The target is a DUF771 domain-containing protein from Lactobacillaceae.

Target sequence: MSVLLEILKSATPAERQEAAKMLKPYLTVEEKPQKPLRFLSTKEFKARLPRQKNEAWIRDVLLEREPILKQWVYGLHGGKGVKVRFDPAAVDWVLEHRHEIDWRG

Starting nanobody (VHH) sequence: DVQLVESGGGLVQAGGSLRVSCAASGRRARYAPIGWFRQAPGKEREFVAAIRSPRGSTYYADSVKGRFTISRDSAKNTVYLQMNSLKPEDTAVYYCAADTGGGPYAKTSESDYNYWGQGTQVTVSS

Predicted starting complex, target first:
Amino acid sequence: MSVLLEILKSATPAERQEAAKMLKPYLTVEEKPQKPLRFLSTKEFKARLPRQKNEAWIRDVLLEREPILKQWVYGLHGGKGVKVRFDPAAVDWVLEHRHEIDWRG
Amino acid sequence: DVQLVESGGGLVQAGGSLRVSCAASGRRARYAPIGWFRQAPGKEREFVAAIRSPRGSTYYADSVKGRFTISRDSAKNTVYLQMNSLKPEDTAVYYCAADTGGGPYAKTSESDYNYWGQGTQVTVSS
Repeated sequence: MSVLLEILKSATPAERQEAAKMLKPYLTVEEKPQKPLRFLSTKEFKARLPRQKNEAWIRDVLLEREPILKQWVYGLHGGKGVKVRFDPAAVDWVLEHRHEIDWRG
Repeated sequence: DVQLVESGGGLVQAGGSLRVSCAASGRRARYAPIGWFRQAPGKEREFVAAIRSPRGSTYYADSVKGRFTISRDSAKNTVYLQMNSLKPEDTAVYYCAADTGGGPYAKTSESDYNYWGQGTQVTVSS
């Protein structure tokens, strides 16, 4: 760790750029929406479900039973102060597949 | 439970073009984010490109950016990788993979994908 930092401190801008390229495949790339839709809070998402379920059930049960929904859920497990946000496409998916979803619990 | 079948691989001259396809089937396959990876002989499998549903956001490895285009035909549950300006270094087995449980961010690690196709060989001759 410290040896790598010493190398980077003494590296030319070109060498730093090359090191960044080598590290890039090991980093998770965050996508920023180009034309953001209005994202939904968990409360707003809950209000659009075809069944009455609390927010904890949505996060802890629904997303584990239908993990494909996670592709539309931002900030899940993001820590203190990070709000969970839902792309409205998640609602569309739930409504389209509502008869296949296990709503128990 | 997603099944993936690649097709369209073959032999092509350097500078040429080739399109490979990934047909997805099975429960909820229509909406699964799809990534393409490739593995050259003696090398580790590496990320090439990915596409997400429904807005079709696309992501590319630096080595293919500007030359390859990933696209999706949702009606056919098929993802395409259009490969232009091919180089001998693009020679590899190309695999498609599905991410049915990841978050909303682009994934470039093969461990982030939980369903895989069998692969299709692309050979670029000089």

All structures are predictions, and each outcome is computed from the predicted interface rather than measured.

The nanobody mutant R30K+T108P is computed to be unfavorable relative to its parent, the starting design. R30 in CDR1 forms a salt bridge with target E96, while T108 in CDR3 has no consistent contact. Although lysine keeps the charge, the mutant cannot be placed reliably on the target. Either its shorter reach or a backbone constraint from proline could be responsible.

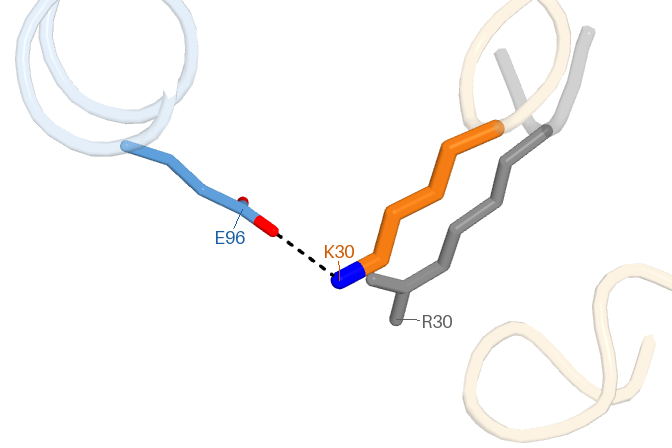
R30K is shown beside target E96, with the old side chain gray, the new one orange and the target blue. Only one of the repeated predictions is pictured each time, with dashes for its possible hydrogen bonds; the discussion ignores those that don't recur across predictions.

R28Y+T100V is computed to be strongly favorable and becomes the parent. In CDR1, Y28 replaces the salt bridge to target E66 with a hydrogen bond and extends the packing against I68 and W93 to include P67. In CDR3, V100 loses a backbone hydrogen bond to target I68 and only grazes P67 and I68, while binder Y31 gains contact with I68. Both mutations plausibly suit this nonpolar patch, but their contributions cannot be separated.

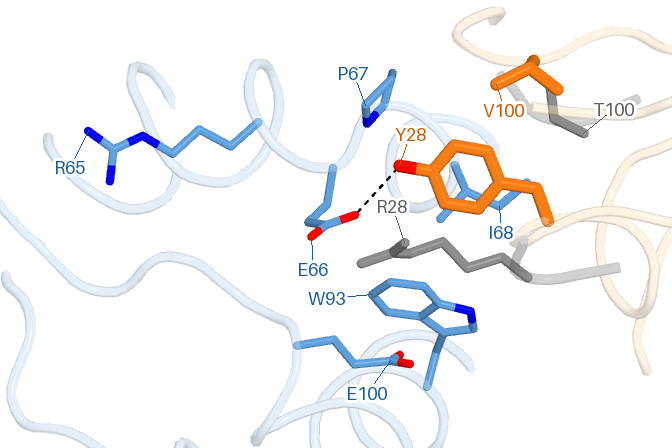
R28Y+T100V is shown with target R65, E66, P67, I68, W93 and E100.

For Y28S+A106R, the computed effect is strongly unfavorable, and no dependable binding mode emerges. Serine is probably too small to replace the ring that covers target P67, I68 and W93. Binder A106 has no regular partner, though the added positive charge there may also matter.

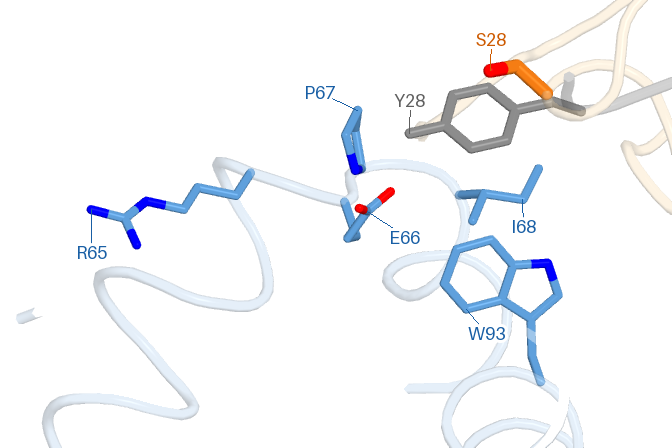
Y28S is overlaid on the parent's pose near target R65, E66, P67, I68 and W93.

The CDR3 mutant G102L+Y105G is computed to be favorable and is carried forward as the parent. Position 102 gives up a backbone hydrogen bond to target Q71, and position 105 its packing against target Y74. Neither new residue holds a contact, but binder V100 now rests against target P67. The loop may settle differently, although the contacts alone do not explain the gain.

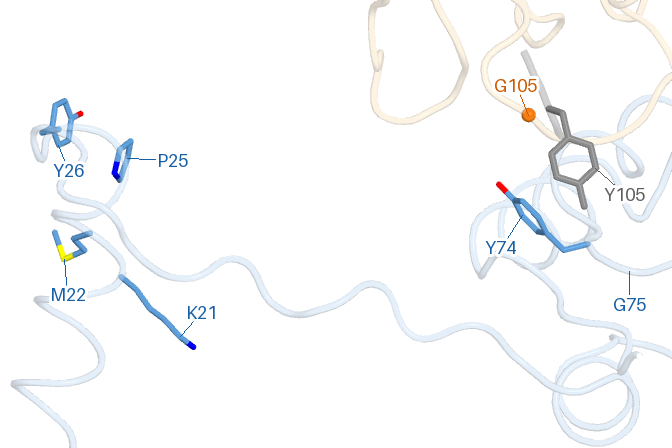
Y105G is shown with target K21, M22, P25, Y26, Y74 and G75.

Combining Y28W+Y31V in CDR1 is computed to be unfavorable. W28 still covers target P67, I68 and W93 but lacks the hydrogen bond to E66. V31 keeps the contacts with target I68, W93 and Q71 and adds W72, while losing H97 and the hydrogen bond to E96. Elsewhere, binder V100 gains target I68 and binder P54 loses target W72. The missing hydrogen bonds are a possible cost, but this pair does not isolate either.

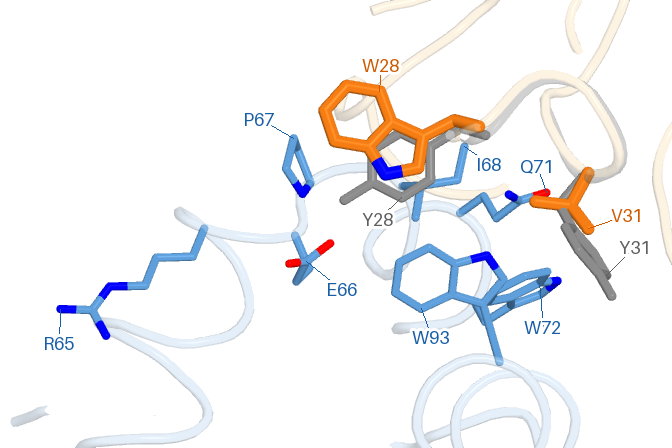
Y28W+Y31V is shown near target R65, E66, P67, I68, Q71, W72 and W93, with the parent overlaid on the mutant's pose.

R27Y+Y28W is computed to be highly unfavorable, leaving the nanobody's placement uncertain. In the parent, R27 forms salt bridges with target E66 and E100, which a neutral tyrosine cannot reproduce. Tryptophan also removes the Y28 hydroxyl, so the pair probably weakens both links to target E66.

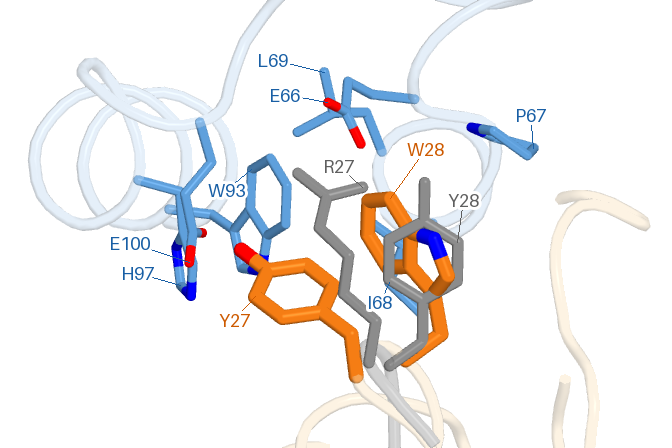
R27Y+Y28W is overlaid on the parent's pose near target E66, P67, I68, L69, W93, H97 and E100.

With Y31H+G103Q, the computed result is strongly unfavorable. H31 keeps the contacts with target I68, W93 and Q71, adds W72 and hydrogen-bonds to W93, but loses E96 and H97. In CDR3, position 103 trades slight contact with target K70 and Q71 for slight contact with H77, and binder P104 gains packing against Q71. These exchanges do not readily explain so large a penalty, which may reflect a need for glycine's flexibility at 103.

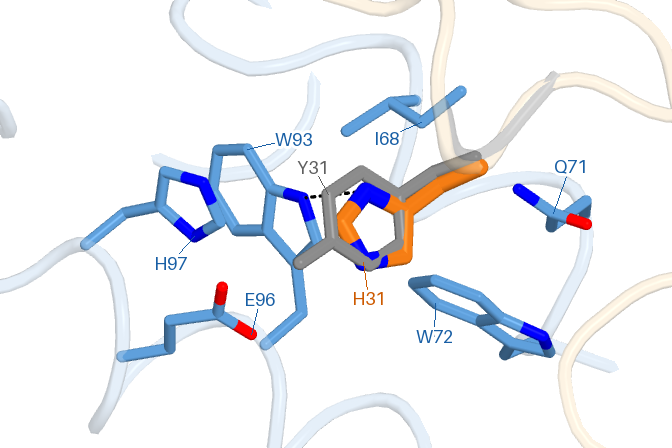
Y31H is shown with target I68, Q71, W72, W93, E96 and H97.

In CDR2, R52I+P54G is computed to be unfavorable. The parent's R52 only brushes target Q71 and Y74, whereas P54 sits against target W72 and A89. Neither replacement maintains a contact, and the nanobody shifts. Binder R27 loses its salt bridge to target E100, S53 its backbone hydrogen bond to target W72, and R55 its packing against target L37. The rigid proline may help position the loop, although a role for R52 cannot be excluded.

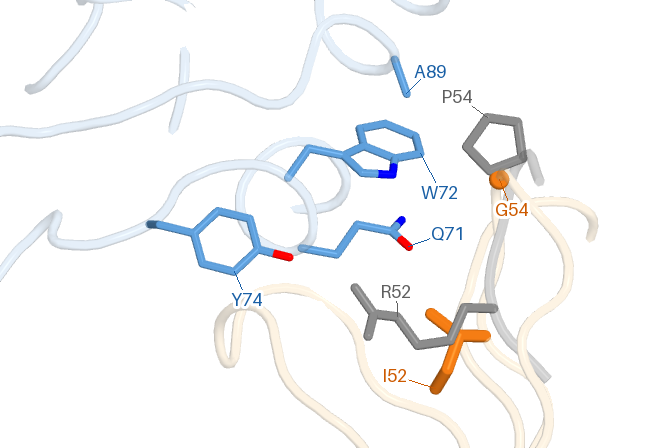
R52I+P54G is shown with target Q71, W72, Y74 and A89.

Y31V+A106E is computed to be favorable and replaces the parent. V31 packs against target I68, W72 and W93 and keeps the backbone hydrogen bond to Q71, giving up tyrosine's contacts with E96 and H97. A compact hydrophobic side chain thus appears sufficient here. Binder E106 finds no lasting partner, so any contribution from it is presumably indirect. V31 makes the same contacts in Y28W+Y31V, suggesting that Y28W hurts that mutant, that A106E helps this one, or both.

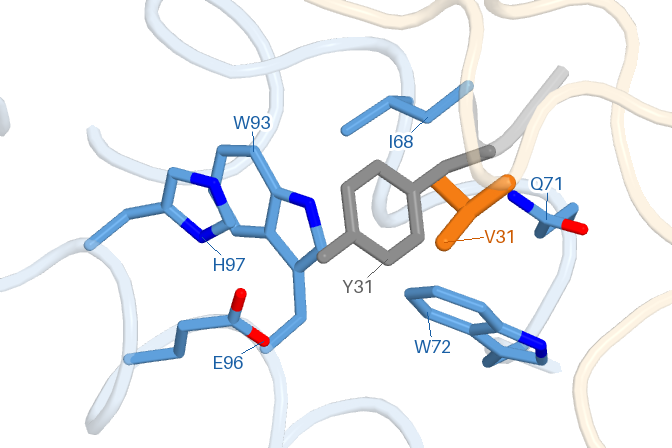
Y31V is shown with target I68, Q71, W72, W93, E96 and H97.

A strongly unfavorable outcome is computed for Y28L+P54Q, which yields no well-defined complex. Leucine is hydrophobic but offers neither tyrosine's flat ring for target P67, I68 and W93 nor its hydroxyl for E66. Glutamine puts a flexible polar side chain where the parent's proline meets target A89. Either change could account for the loss.

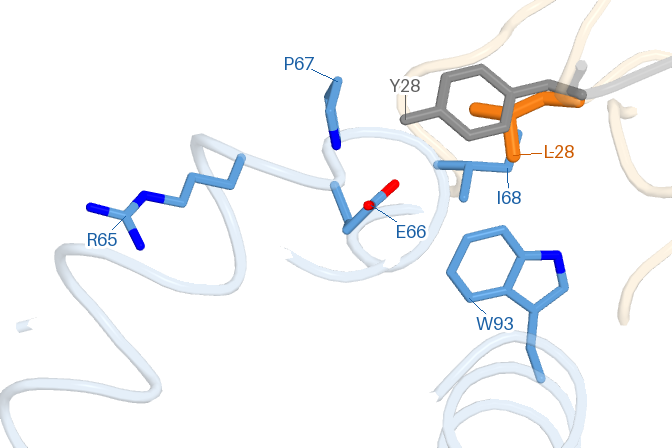
Y28L is overlaid on the parent's pose near target R65, E66, P67, I68 and W93.

R52F+G101S is computed to be highly unfavorable, and its orientation on the target is unresolved. Both original residues make only marginal contacts, R52 with target Q71 and Y74, and G101 with target P67 and K70. These say little about the penalty, which may instead involve the lost CDR2 charge or the conformation of CDR3.

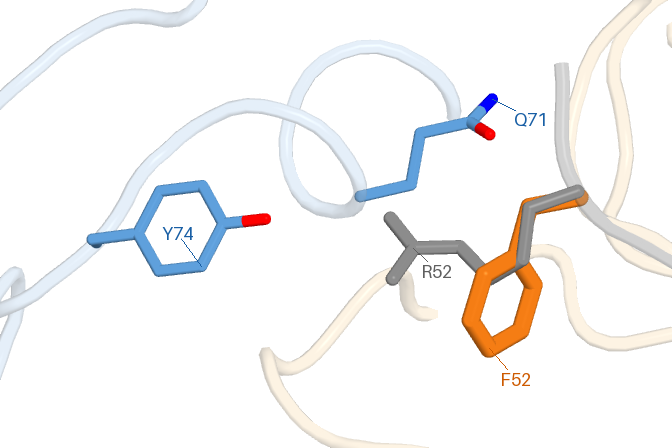
R52F is overlaid on the parent's pose near target Q71 and Y74.

The computed effect of P33Q+R55K is strongly unfavorable, with no reliable docking. In the parent, P33 of CDR1 lies against target Q71, while R55 of CDR2 packs against target L37 and forms a salt bridge with D87. Lysine preserves the charge but not arginine's broad, flat end group, and glutamine may loosen CDR1.

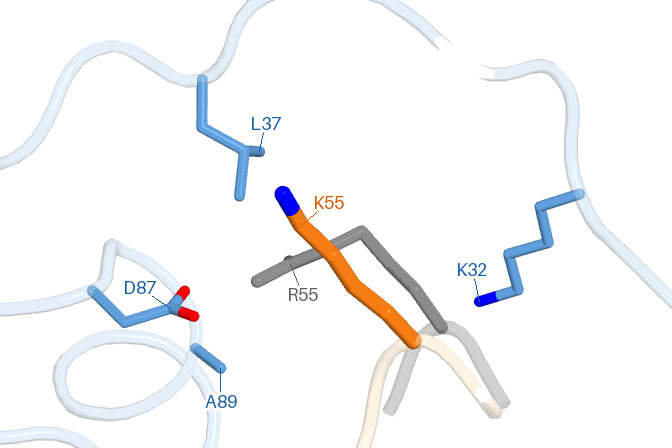
R55K is overlaid on the parent's pose near target K32, L37, D87 and A89.

R27K+P33R is computed to be strongly unfavorable and gives no trustworthy arrangement of the two proteins. Lysine may be less able than arginine to span target E66 and E100. At binder position 33, a long charged side chain replaces the compact proline beside target Q71, so the result does not show whether K27 alone would be tolerated.

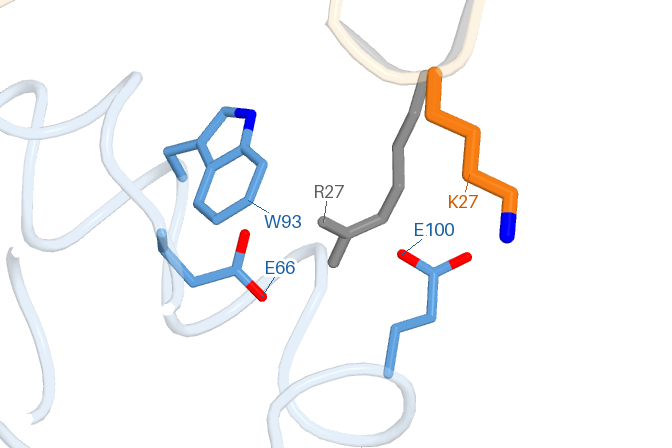
R27K is overlaid on the parent's pose near target E66, W93 and E100.

Introducing G56I+G103L is computed to be highly unfavorable. Position 56 in CDR2 has no persistent contact before or after. L103 packs against target L76 in place of glycine's glancing contacts with K70 and Q71. Binder P104 gains target Q71, but V100 loses target P67. The same P104 contact appears in the G103Q mutant, hinting that a side chain at 103 rearranges CDR3, though G56I may carry its own cost.

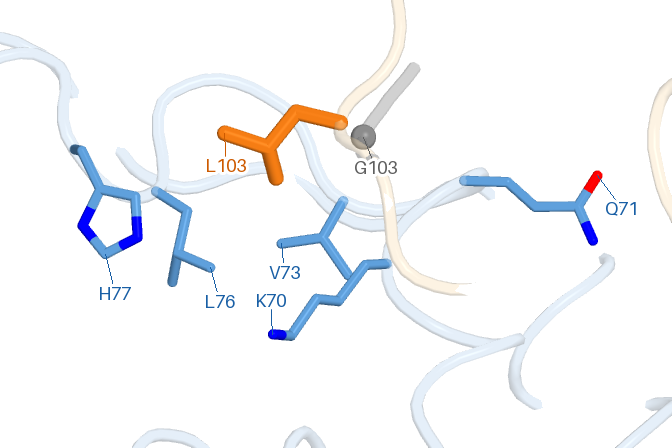
G103L is shown with target K70, Q71, V73, L76 and H77.

For R52S+G101E, the outcome is computed to be strongly unfavorable, and no clear binding geometry remains. Serine removes the long cationic side chain near target Q71 and Y74, while glutamate adds bulk and negative charge near target P67 and K70. Any attraction to K70 appears insufficient to compensate. As with R52F+G101S, the two positions are confounded.

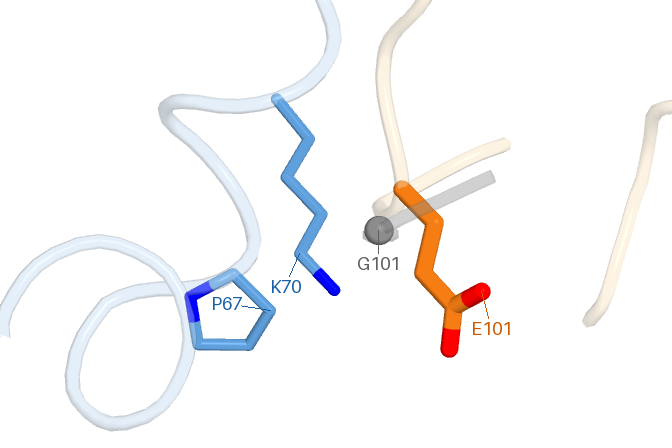
G101E is overlaid on the parent's pose near target P67 and K70.

A32P+G101P is computed to be strongly unfavorable and cannot be positioned with confidence. The parent's A32 lightly contacts target I68 and Q71, as G101 does target P67 and K70. Proline restricts the backbone and removes its amide hydrogen, which could distort either loop next to the interface.

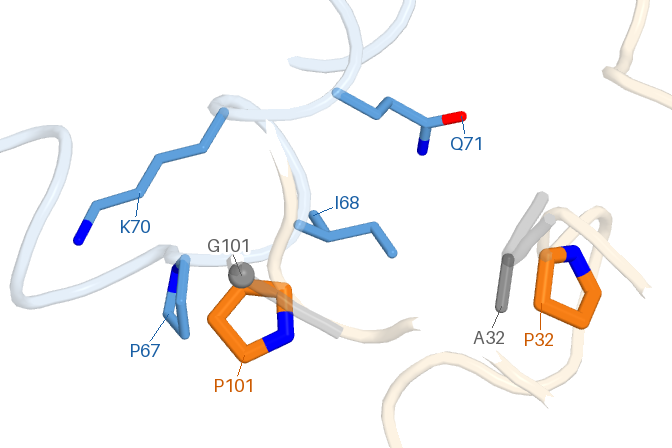
A32P+G101P is overlaid on the parent's pose near target P67, I68, K70 and Q71.

The best design carries R28Y+Y31V+T100V+G102L+Y105G+A106E. It is computed to be far more favorable than the starting nanobody, and its interface is predicted with confidence.

Final nanobody sequence: DVQLVESGGGLVQAGGSLRVSCAASGRYARVAPIGWFRQAPGKEREFVAAIRSPRGSTYYADSVKGRFTISRDSAKNTVYLQMNSLKPEDTAVYYCAADVGLGPGEKTSESDYNYWGQGTQVTVSS

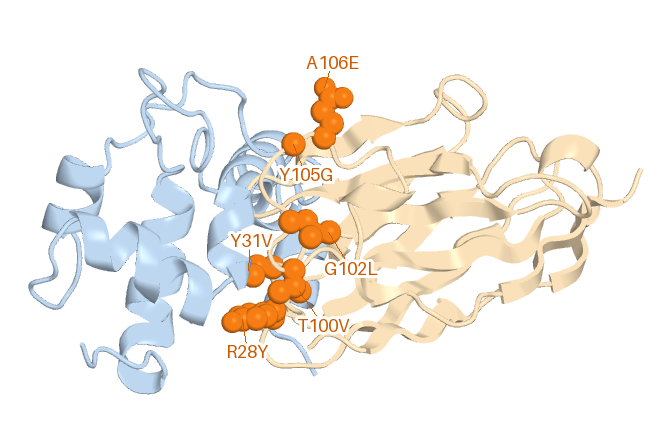
The final complex is shown with the target pale blue, the binder pale orange and the side chains that differ from the start as orange spheres.

The predictions favor a binder whose CDR1 covers the target's nonpolar patch of P67, I68, W72 and W93. Tyrosine suits binder position 28, combining ring packing with a hydrogen bond to target E66, and the small hydrophobic valine fits position 31. Arginines around this patch meet the target's acidic residues, with binder R27 paired to E66 and E100, R30 to E96, and R55 to D87. Backbone hydrogen bonds join binder V31 to target Q71 and binder S53 to target W72. Compact nonpolar side chains complete the interface: P33 on target Q71, P54 on target A89, V100 on target P67, and P104 on target V73 and Y74.

The predictions argue against replacing binder Y28 with serine, leucine or tryptophan, exchanging the salt-bridging arginines even for lysine, or removing the prolines at 33 and 54. They also favor keeping binder R52, G101 and G103 despite their slight contacts, whereas the aromatic ring at 105 appears dispensable. Because every mutant carries two mutations, each of these preferences is an inference from paired changes.